Edits to a minibinder against a bacterial HEPN domain-containing protein

The starting design is an 82-residue minibinder that lays its third and fourth helices across a mostly helical face of its target, a bacterial HEPN domain-containing protein. Every structure and outcome described here is a computed prediction, untested in the laboratory.

Target sequence: MRDETLEWIQKAEGDFASATREIRARKNRNEDSACFHCQQCIEKYLKAMLVEKNIQFPKTHDLGILLDLLLKSSADMEIFRDGMALLTDYAVVFRYPGESATKEQSRESYLKCIEIRASIRDKLKLS

Starting design: NEEEELYRALEKLREKSPELSEELVRAIREYVEGGKSNAGAGKLMIVLVNVFYDIDDDEIHRAVSRLIDKADEHQAARLAAQ

Folding the sequences together gives this model.
């Protein structure tokens, strides 16, 4: 595994840990932060895959754009498109005043993050 | 001790939601017997999160949080060893 790939994975795990801390908070849970860190986790995992495959990618938070770059070599990942779109939307929409993620939206983000993270980790031969 | 707390929490979970309790026991068994794979860890985490969201009980939440911590610690150790 390339050193840069491992660096992206380590940063992605940092975001996963942050999202997990929010989900476990019994009081004052920050649903917006959970959604944000779930999106960041998957973004960095997708970038790890692109680096490992020596594929160039733009600076973007749109997980669909990163997914498009991976489909030629990993067509089976198309099953995650809807989950990645959900993660992208929830990370952006809740940045503005007057809008906050609901408990169910942070739950949806975290569950999708778990599912996609597990699949990417298998493809990178982690665990 | 932690083991007694876990068993008590699981018994309470069975009373509150037999379906979630059965899912959790199955997910733990599959995770351990399946060699602690990423897929098994993911399935276990999904059930733990659903328990945390659907069950409003401090004792169950503490037990679930400890299981989440153990799962994260194991995966972090494997990554660091690479």
């Amino acid at each position: 595994m390339r050193d840069e790939t491992l660096e992206w994975i380590q940063k992605a795990e940092g975001d996963f840990a942050s999202a997990t801390r929010e989900i476990r908070a019994r009081k004052n849970r920050n649903e917006d932060s959970a959604c944000f860190h779930c999106q960041q986790c998957i973004e960095k995992y997708l970038k790890a895959m692109l680096v490992e495959k020596n594929i160039q990618f733009p600076k973007t938070h749109d997980l669909g754009i990163l997914l498009d770059l991976l489909l030629k070599s990993s067509a089976d990942m198309e099953i995650f498109r809807d989950g990645m779109a959900l993660l992208t939307d929830y990370a952006v929409v809740f940045r503005y005043p007057g809008e906050s993620a609901t408990k169910e939206q942070s739950r949806e983000s975290y569950l999708k993050c778990i599912e996609i993270r597990a699949s990417i980790r298998d493809k990178l031969k982690l665990s | 001790n932690e083991e007694e707390e876990l068993y008590r929490a699981l018994e309470k979970l069975r009373e509150k939601s037999p379906e979630l309790s059965e899912e959790l026991v199955r997910a733990i068994r599959e995770y351990v017997e399946g060699g602690k794979s990423n897929a098994g860890a993911g399935k276990l985490m999904i059930v733990l999160v659903n328990v945390f969201y659907d069950i409003d009980d401090d004792e169950i939440h503490r037990a679930v949080s400890r299981l989440i911590d153990k799962a994260d610690e194991h995966q972090a150790a494997r990554l660091a060893a690479q």

On the binder's helix 3, N38 hydrogen-bonds near the target's C terminus, while M45, I46 and V49 cover a hydrophobic patch made by target Y110, L111 and I114. Further along, binder F52 rests against target R24, binder Y53 lies among target I23, R29, K103 and R107, and binder N50 and D54 make polar contacts with that same R107. On helix 4, binder D58 and D69 form salt bridges with target R26 and R24 respectively, and binder R78 reaches the target's last residue, S127. Each step edits the working design, meaning the best-ranked design so far.

1. What does N38T do on the binder's helix 3? It ranks worse, so the starting design stays. Asparagine hydrogen-bonds to target R121, D122 and the backbone of L126, whereas the threonine variant cannot be placed on the target with confidence. A shorter, branched side chain may be unable to reach those partners, though there is no reliable structure to confirm it.

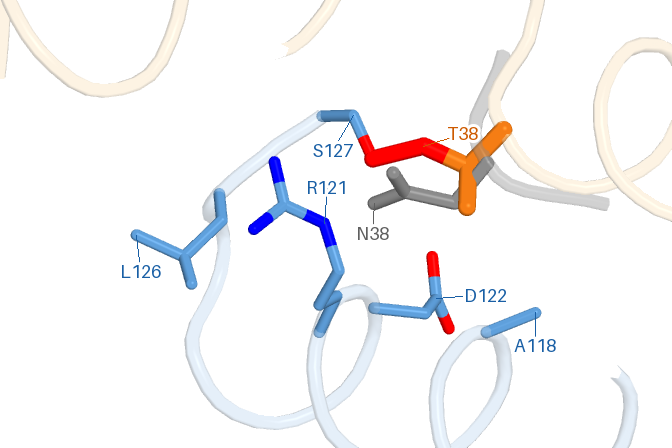
N38T is shown beside target A118, R121, D122, L126 and S127, with the old side chain in gray, the new one in orange and the target's residues in blue. Each close-up shows one of several predicted models, with close polar atoms joined by dashes; the text follows the consensus of the predictions, so the two can differ.

2. How does the design respond to F52L, near the end of helix 3? The modelled interaction gets much stronger, and this becomes the working design. Phenylalanine lies against target R24, while leucine settles against target I23. Binder Y53 adds contacts with target S106 and binder D56 gains a salt bridge to target R26, although binder N38 loses its hold on target A118 and R121. The smaller aliphatic side chain probably lets this end of the helix seat better.

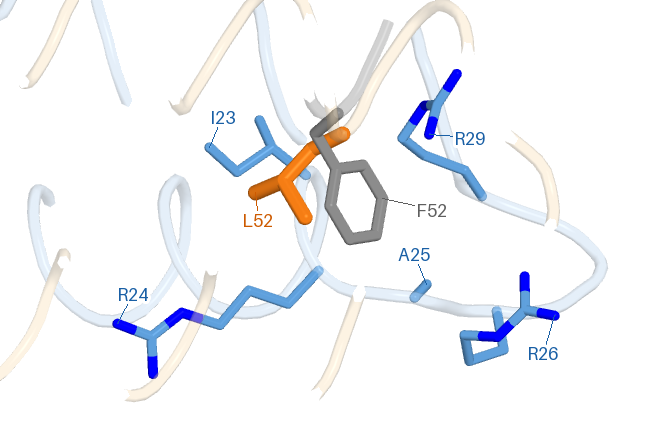
F52L is shown with target I23, R24, A25, R26 and R29.

3. What about D56Q, in the loop between helices 3 and 4? This edit is predicted to weaken binding and is dropped. The aspartate forms a salt bridge with target R26, which the neutral glutamine only grazes. Losing the charge pair is the likely cost, and gains elsewhere, including a hydrogen bond from binder Q75 to target R117, do not make up for it.

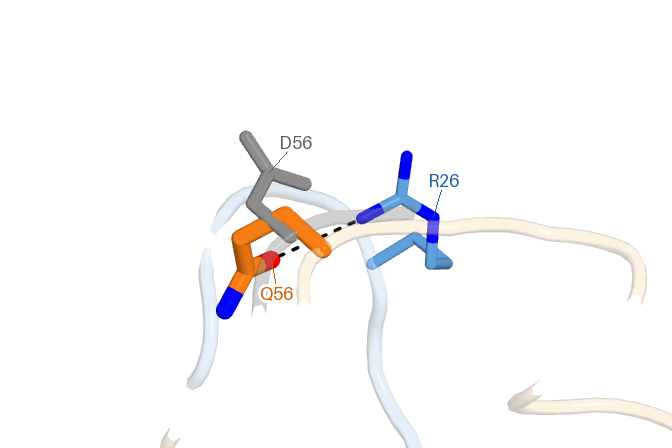
D56Q is shown next to target R26.

4. Does R78V, late in helix 4, make a difference? The variant ranks about the same, and the working design is unchanged. In that design the arginine no longer has a consistent partner on the target, and valine only brushes target S127. Binder M45 loses its contact with target I114, with little apparent effect.

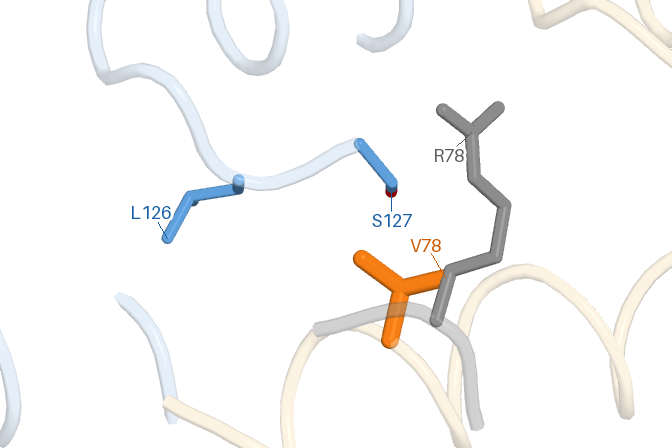
R78V is shown near target L126 and S127, with the old binder superimposed on the new pose.

5. What follows from D58L, at the start of helix 4? The variant is predicted to bind much more weakly and is set aside. Leucine still lies against target R26, but it cannot form the aspartate's salt bridge, and a new contact between binder L52 and target R24 does not compensate. As in step 3, this arginine seems to favor a negatively charged partner.

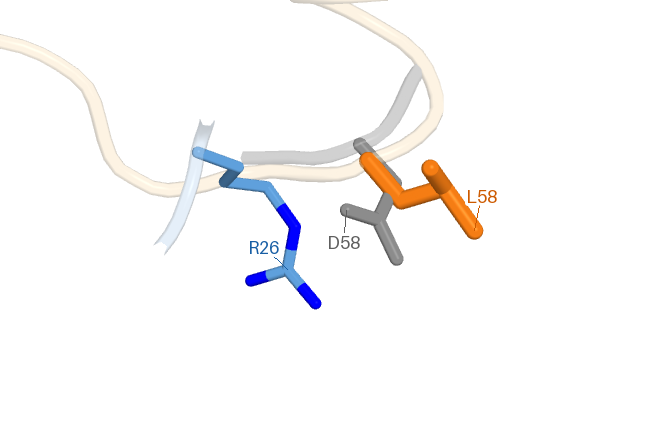
D58L is shown alongside target R26.

6. What happens when L52Y and Y53F are made together on helix 3? The pair ranks far worse, and neither edit is kept. Tyrosine at 52 gives up target I23 to lie against target R24 and hydrogen-bond to its backbone. Phenylalanine at 53 still touches target I23, K103 and R107, but this position loses its hydrogen bonds and its contacts with target R29 and S106. The binder also shifts on the target. Either edit, or both, could be responsible.

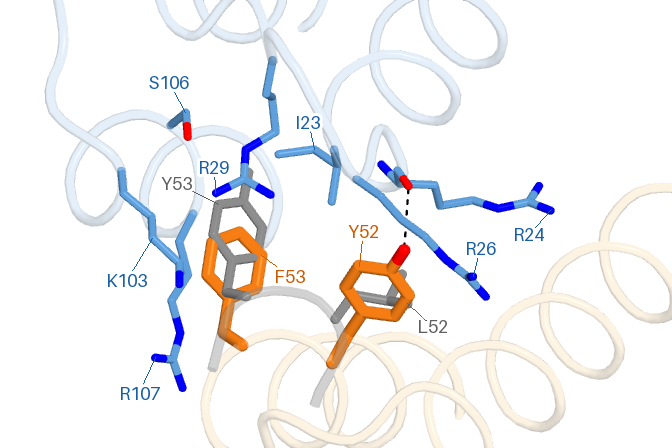
L52Y and Y53F are shown among target I23, R24, R26, R29, K103, S106 and R107.

7. How does I68V fare in the middle of helix 4? The modelled interaction gets weaker, so isoleucine stays. Both side chains make only glancing contact with target R24. Valine is one carbon smaller and offers less hydrophobic surface, but the contacts do not explain the result.

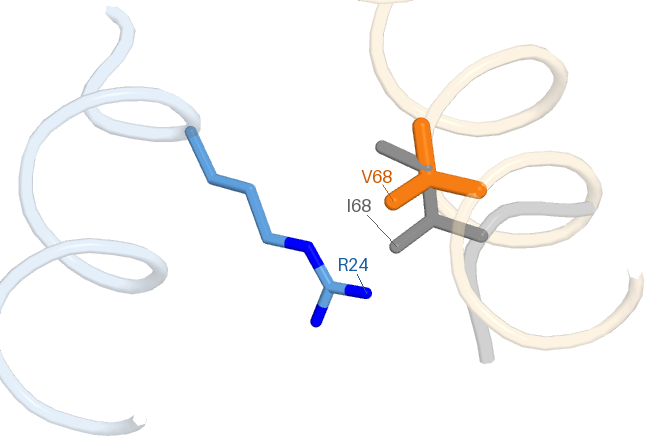
I68V is shown beside target R24.

8. What is the effect of D57Q, in the loop before helix 4? It is predicted to destabilize the complex greatly and is not carried forward. The aspartate hardly reaches target R26, yet with glutamine the binder has no dependable placement. So light a contact cannot account for so large a loss. The aspartate may help shape the loop or add useful negative charge near the target's arginines.

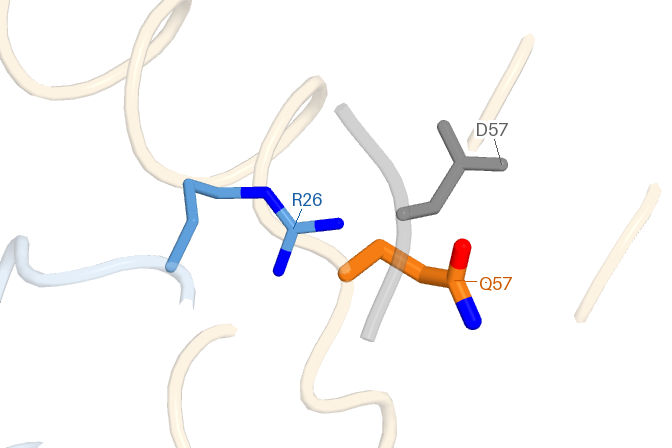
D57Q is shown near target R26, with the variant superimposed on the earlier design's pose.

9. And what if the same loop position takes an aromatic ring, with D57Y? This ranks far worse too, and D57 remains. Once more, a faint contact with target R26 gives way to a complex too uncertain to interpret. Since two quite different replacements fare alike, the likelier cause is the loss of something aspartate supplies, such as its charge or its influence on the backbone.

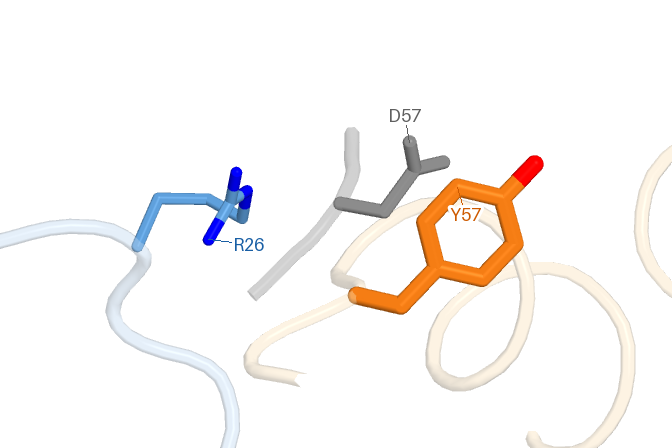
D57Y is shown near target R26, with the variant overlaid on the earlier design's pose.

10. What does D54M do at the end of helix 3? It is predicted to weaken binding sharply and is discarded. Aspartate pairs with target R107, while methionine finds no lasting contact. Next door, binder Y53 also loses some of its contacts with target S106. The salt bridge plausibly holds this end of the helix in place, a job that an uncharged, flexible side chain is poorly suited to.

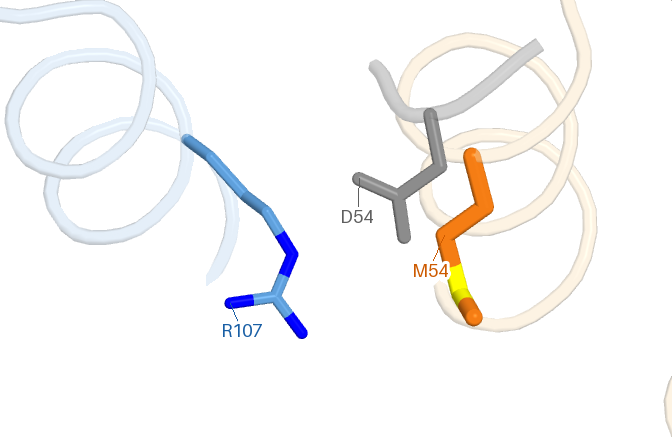
D54M is shown with target R107.

11. How do G42A on helix 3 and R78V on helix 4 behave together? They are predicted to strengthen binding, and both enter the working design. Neither old residue has a consistent target contact. Alanine now lightly touches target I114 and A118, and valine rests on target S127. Binder N38 gains packing against target A118 and D122, and binder M45 against target Y110, though binder Y53 loosens from target S106. Because R78V alone makes little difference in step 4, the gain appears to need G42A, by itself or together with the valine. Alanine may steady the helix while filling a small gap.

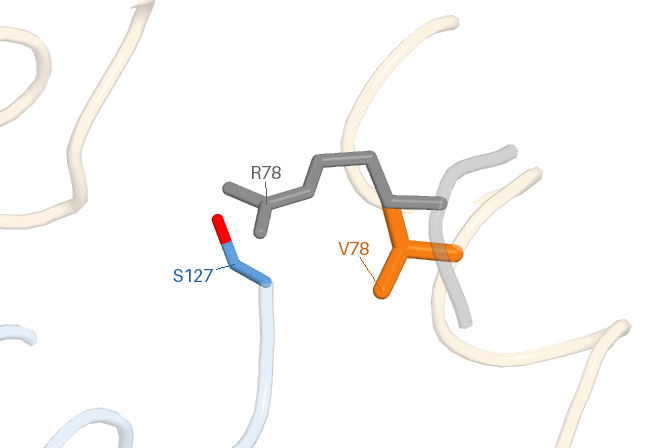
R78V is shown beside target S127, with the old binder overlaid on the new pose.

12. What comes of Y53Q on helix 3? The modelled interaction gets much weaker, so tyrosine is retained. Its ring lies among target I23, R29, K103 and R107, and it hydrogen-bonds to target S106. Glutamine makes hydrogen bonds of its own, to target R29 and the backbone of K103, but loses I23 and S106. Binder L52 comes away from target I23 as well. Polar contacts apparently cannot replace the broad surface of the ring.

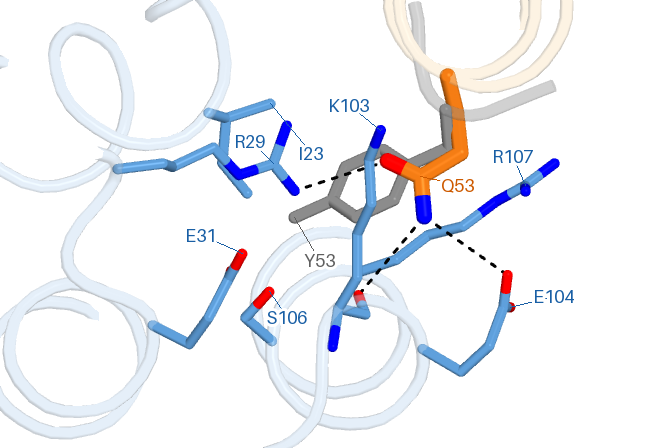
Y53Q is shown among target I23, R29, E31, K103, E104, S106 and R107.

13. What happens when V49G removes a side chain from helix 3? The variant is predicted to bind more tightly and becomes the working design. Valine sits against target Y110 and L111, whereas glycine only skims Y110. Around it, binder M45 trades target Y110 for F16, binder I46 gains target I114, and binder Y53 regains a hydrogen bond to the backbone of target S106. Glycine usually costs a helix some stability, but here the lost bulk may let its neighbors fit more closely.

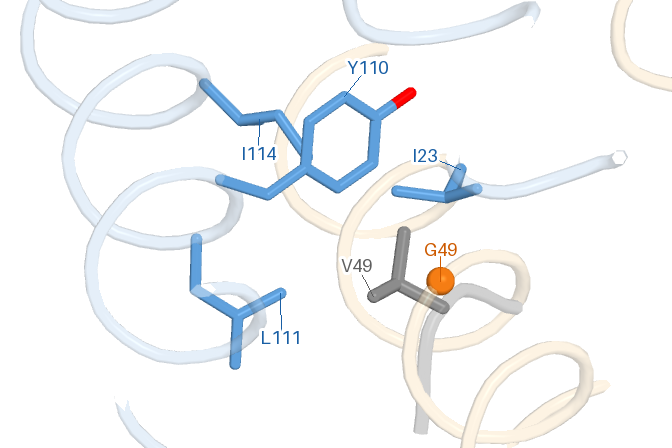
V49G is shown with target I23, Y110, L111 and I114.

14. Does G40Q, early in helix 3, change anything? Predicted binding stays about level, and the edit is not adopted. Neither glycine nor glutamine engages the target in any sustained way, which probably explains why the larger residue is tolerated. Binder Y53 picks up a contact with target Y110, without a clear benefit.

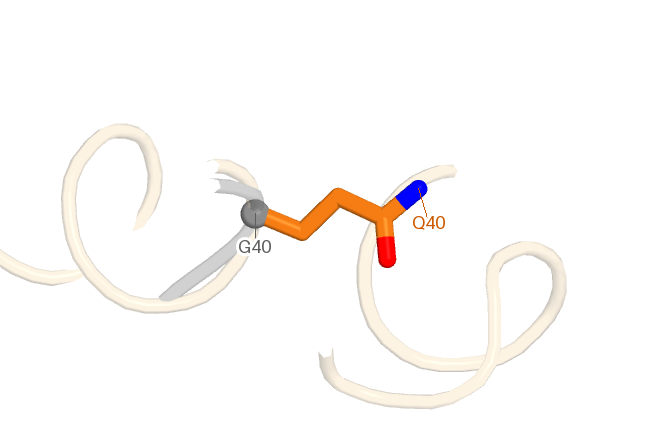
G40Q is shown with no target residue close enough to be drawn.

15. What do L52I on helix 3 and I68W on helix 4 do in combination? They are predicted to destabilize the complex severely, and both are dropped. In the working design, the leucine lies against target I23 and R24, which isoleucine scarcely reaches. Tryptophan keeps position 68's contacts with target T20 and R24 and adds Y110, while binder Y53 loses contacts with target S106. Isoleucine's branching near the backbone or tryptophan's bulk could disturb the fit, but this step cannot separate them.

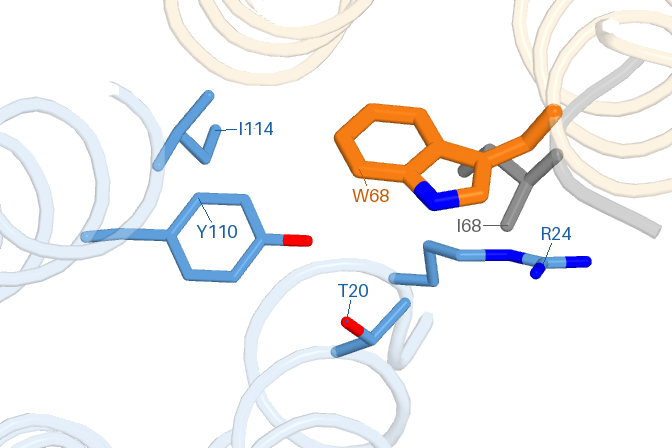
I68W is shown with target T20, R24, Y110 and I114.

16. How does the loop edit D57Q fare alongside H61A on helix 4? The variant ranks far worse, leaving the working design as it is. Beforehand, the histidine leans on target R26 and the aspartate just grazes it. Afterwards, no trustworthy arrangement of the complex emerges. D57Q alone has a similar effect in step 8, so this says little about H61A itself.

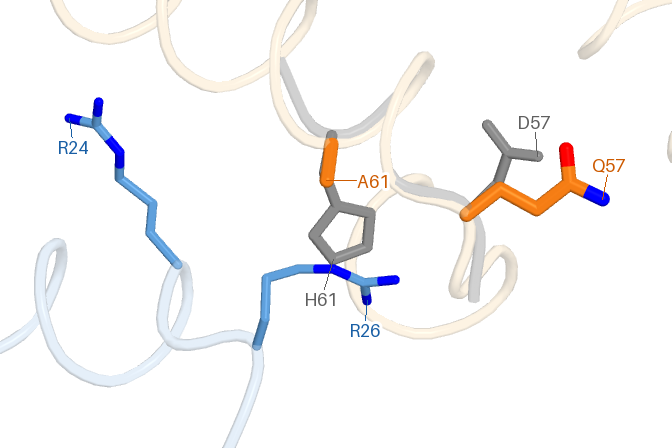
D57Q and H61A are shown near target R24 and R26, with the variant superimposed on the earlier design's pose.

17. What if L52S puts a small polar residue on helix 3? The design is predicted to bind far more weakly, and leucine stays. Serine hydrogen-bonds to the backbone of target I23 but gives up leucine's packing against target I23 and R24. Taken with step 2, this suggests a site that favors hydrophobic contact of a particular size and shape, with serine too small and polar and phenylalanine too bulky.

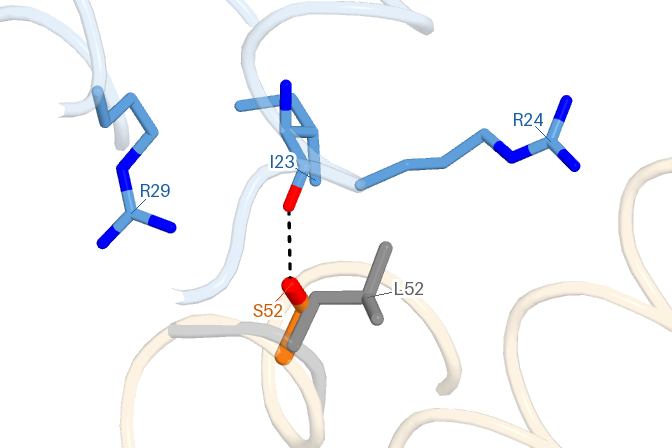
L52S is shown beside target I23, R24 and R29.

18. What is the result of A42R on helix 3? The modelled interaction gets far weaker, and alanine is kept. Its methyl group sits just within reach of target I114 and A118, while the arginine variant has no reliable position on the target. A long, charged side chain probably does not fit this tight, nonpolar spot.

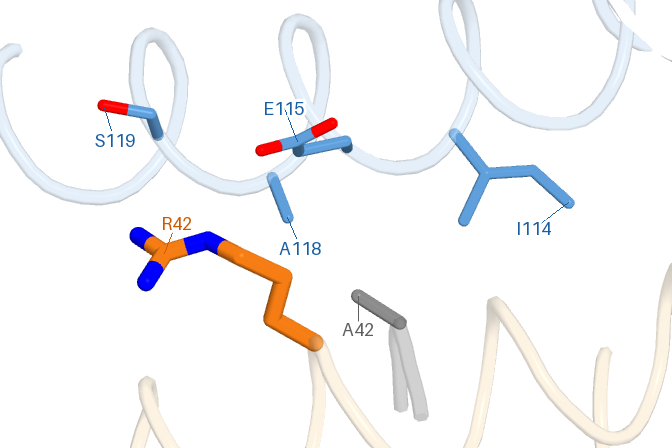
A42R is shown with target I114, E115, A118 and S119.

The best design overall is the working design from step 13. It carries G42A, V49G, F52L and R78V, ranks far better than the start, and has a confidently predicted interface.

Final design: NEEEELYRALEKLREKSPELSEELVRAIREYVEGGKSNAGAAKLMIVLGNVLYDIDDDEIHRAVSRLIDKADEHQAAVLAAQ

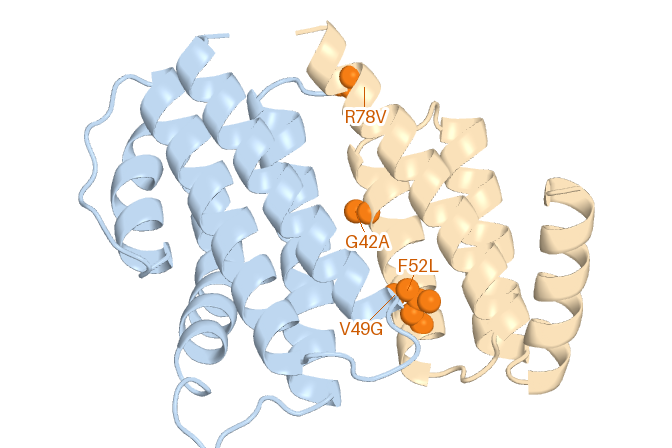
The whole final complex is shown with the target in pale blue, the binder in pale orange and the side chains that differ from the start as orange spheres.

What, then, does this target want from a binder? The predictions favor a closely fitted helix 3, with leucine at binder position 52 against target I23 and R24, and tyrosine at 53 combining ring packing with hydrogen bonds around target S106. Binder M45 and I46 supply hydrophobic contact with target F16, L111 and I114, and they are best flanked by small residues, alanine at 42 and glycine at 49. At binder position 38, asparagine is preferred to threonine and hydrogen-bonds to target R121, D122 and L126.

The predictions also favor negative charge facing the target's arginines: binder D54 for target R107, and binder D56 and D58 for target R26. Binder D57 matters despite its slight contact. On helix 4, isoleucine is preferred to valine at 68, and binder D69 pairs with target R24, though no step tests that pairing. Binder positions 40 and 78 tolerate the single edits tried. The changes to avoid are neutralizing the aspartates at 54, 56, 57 or 58, trading the packing at 52 or 53 for smaller polar side chains, and placing a long, charged residue at 42.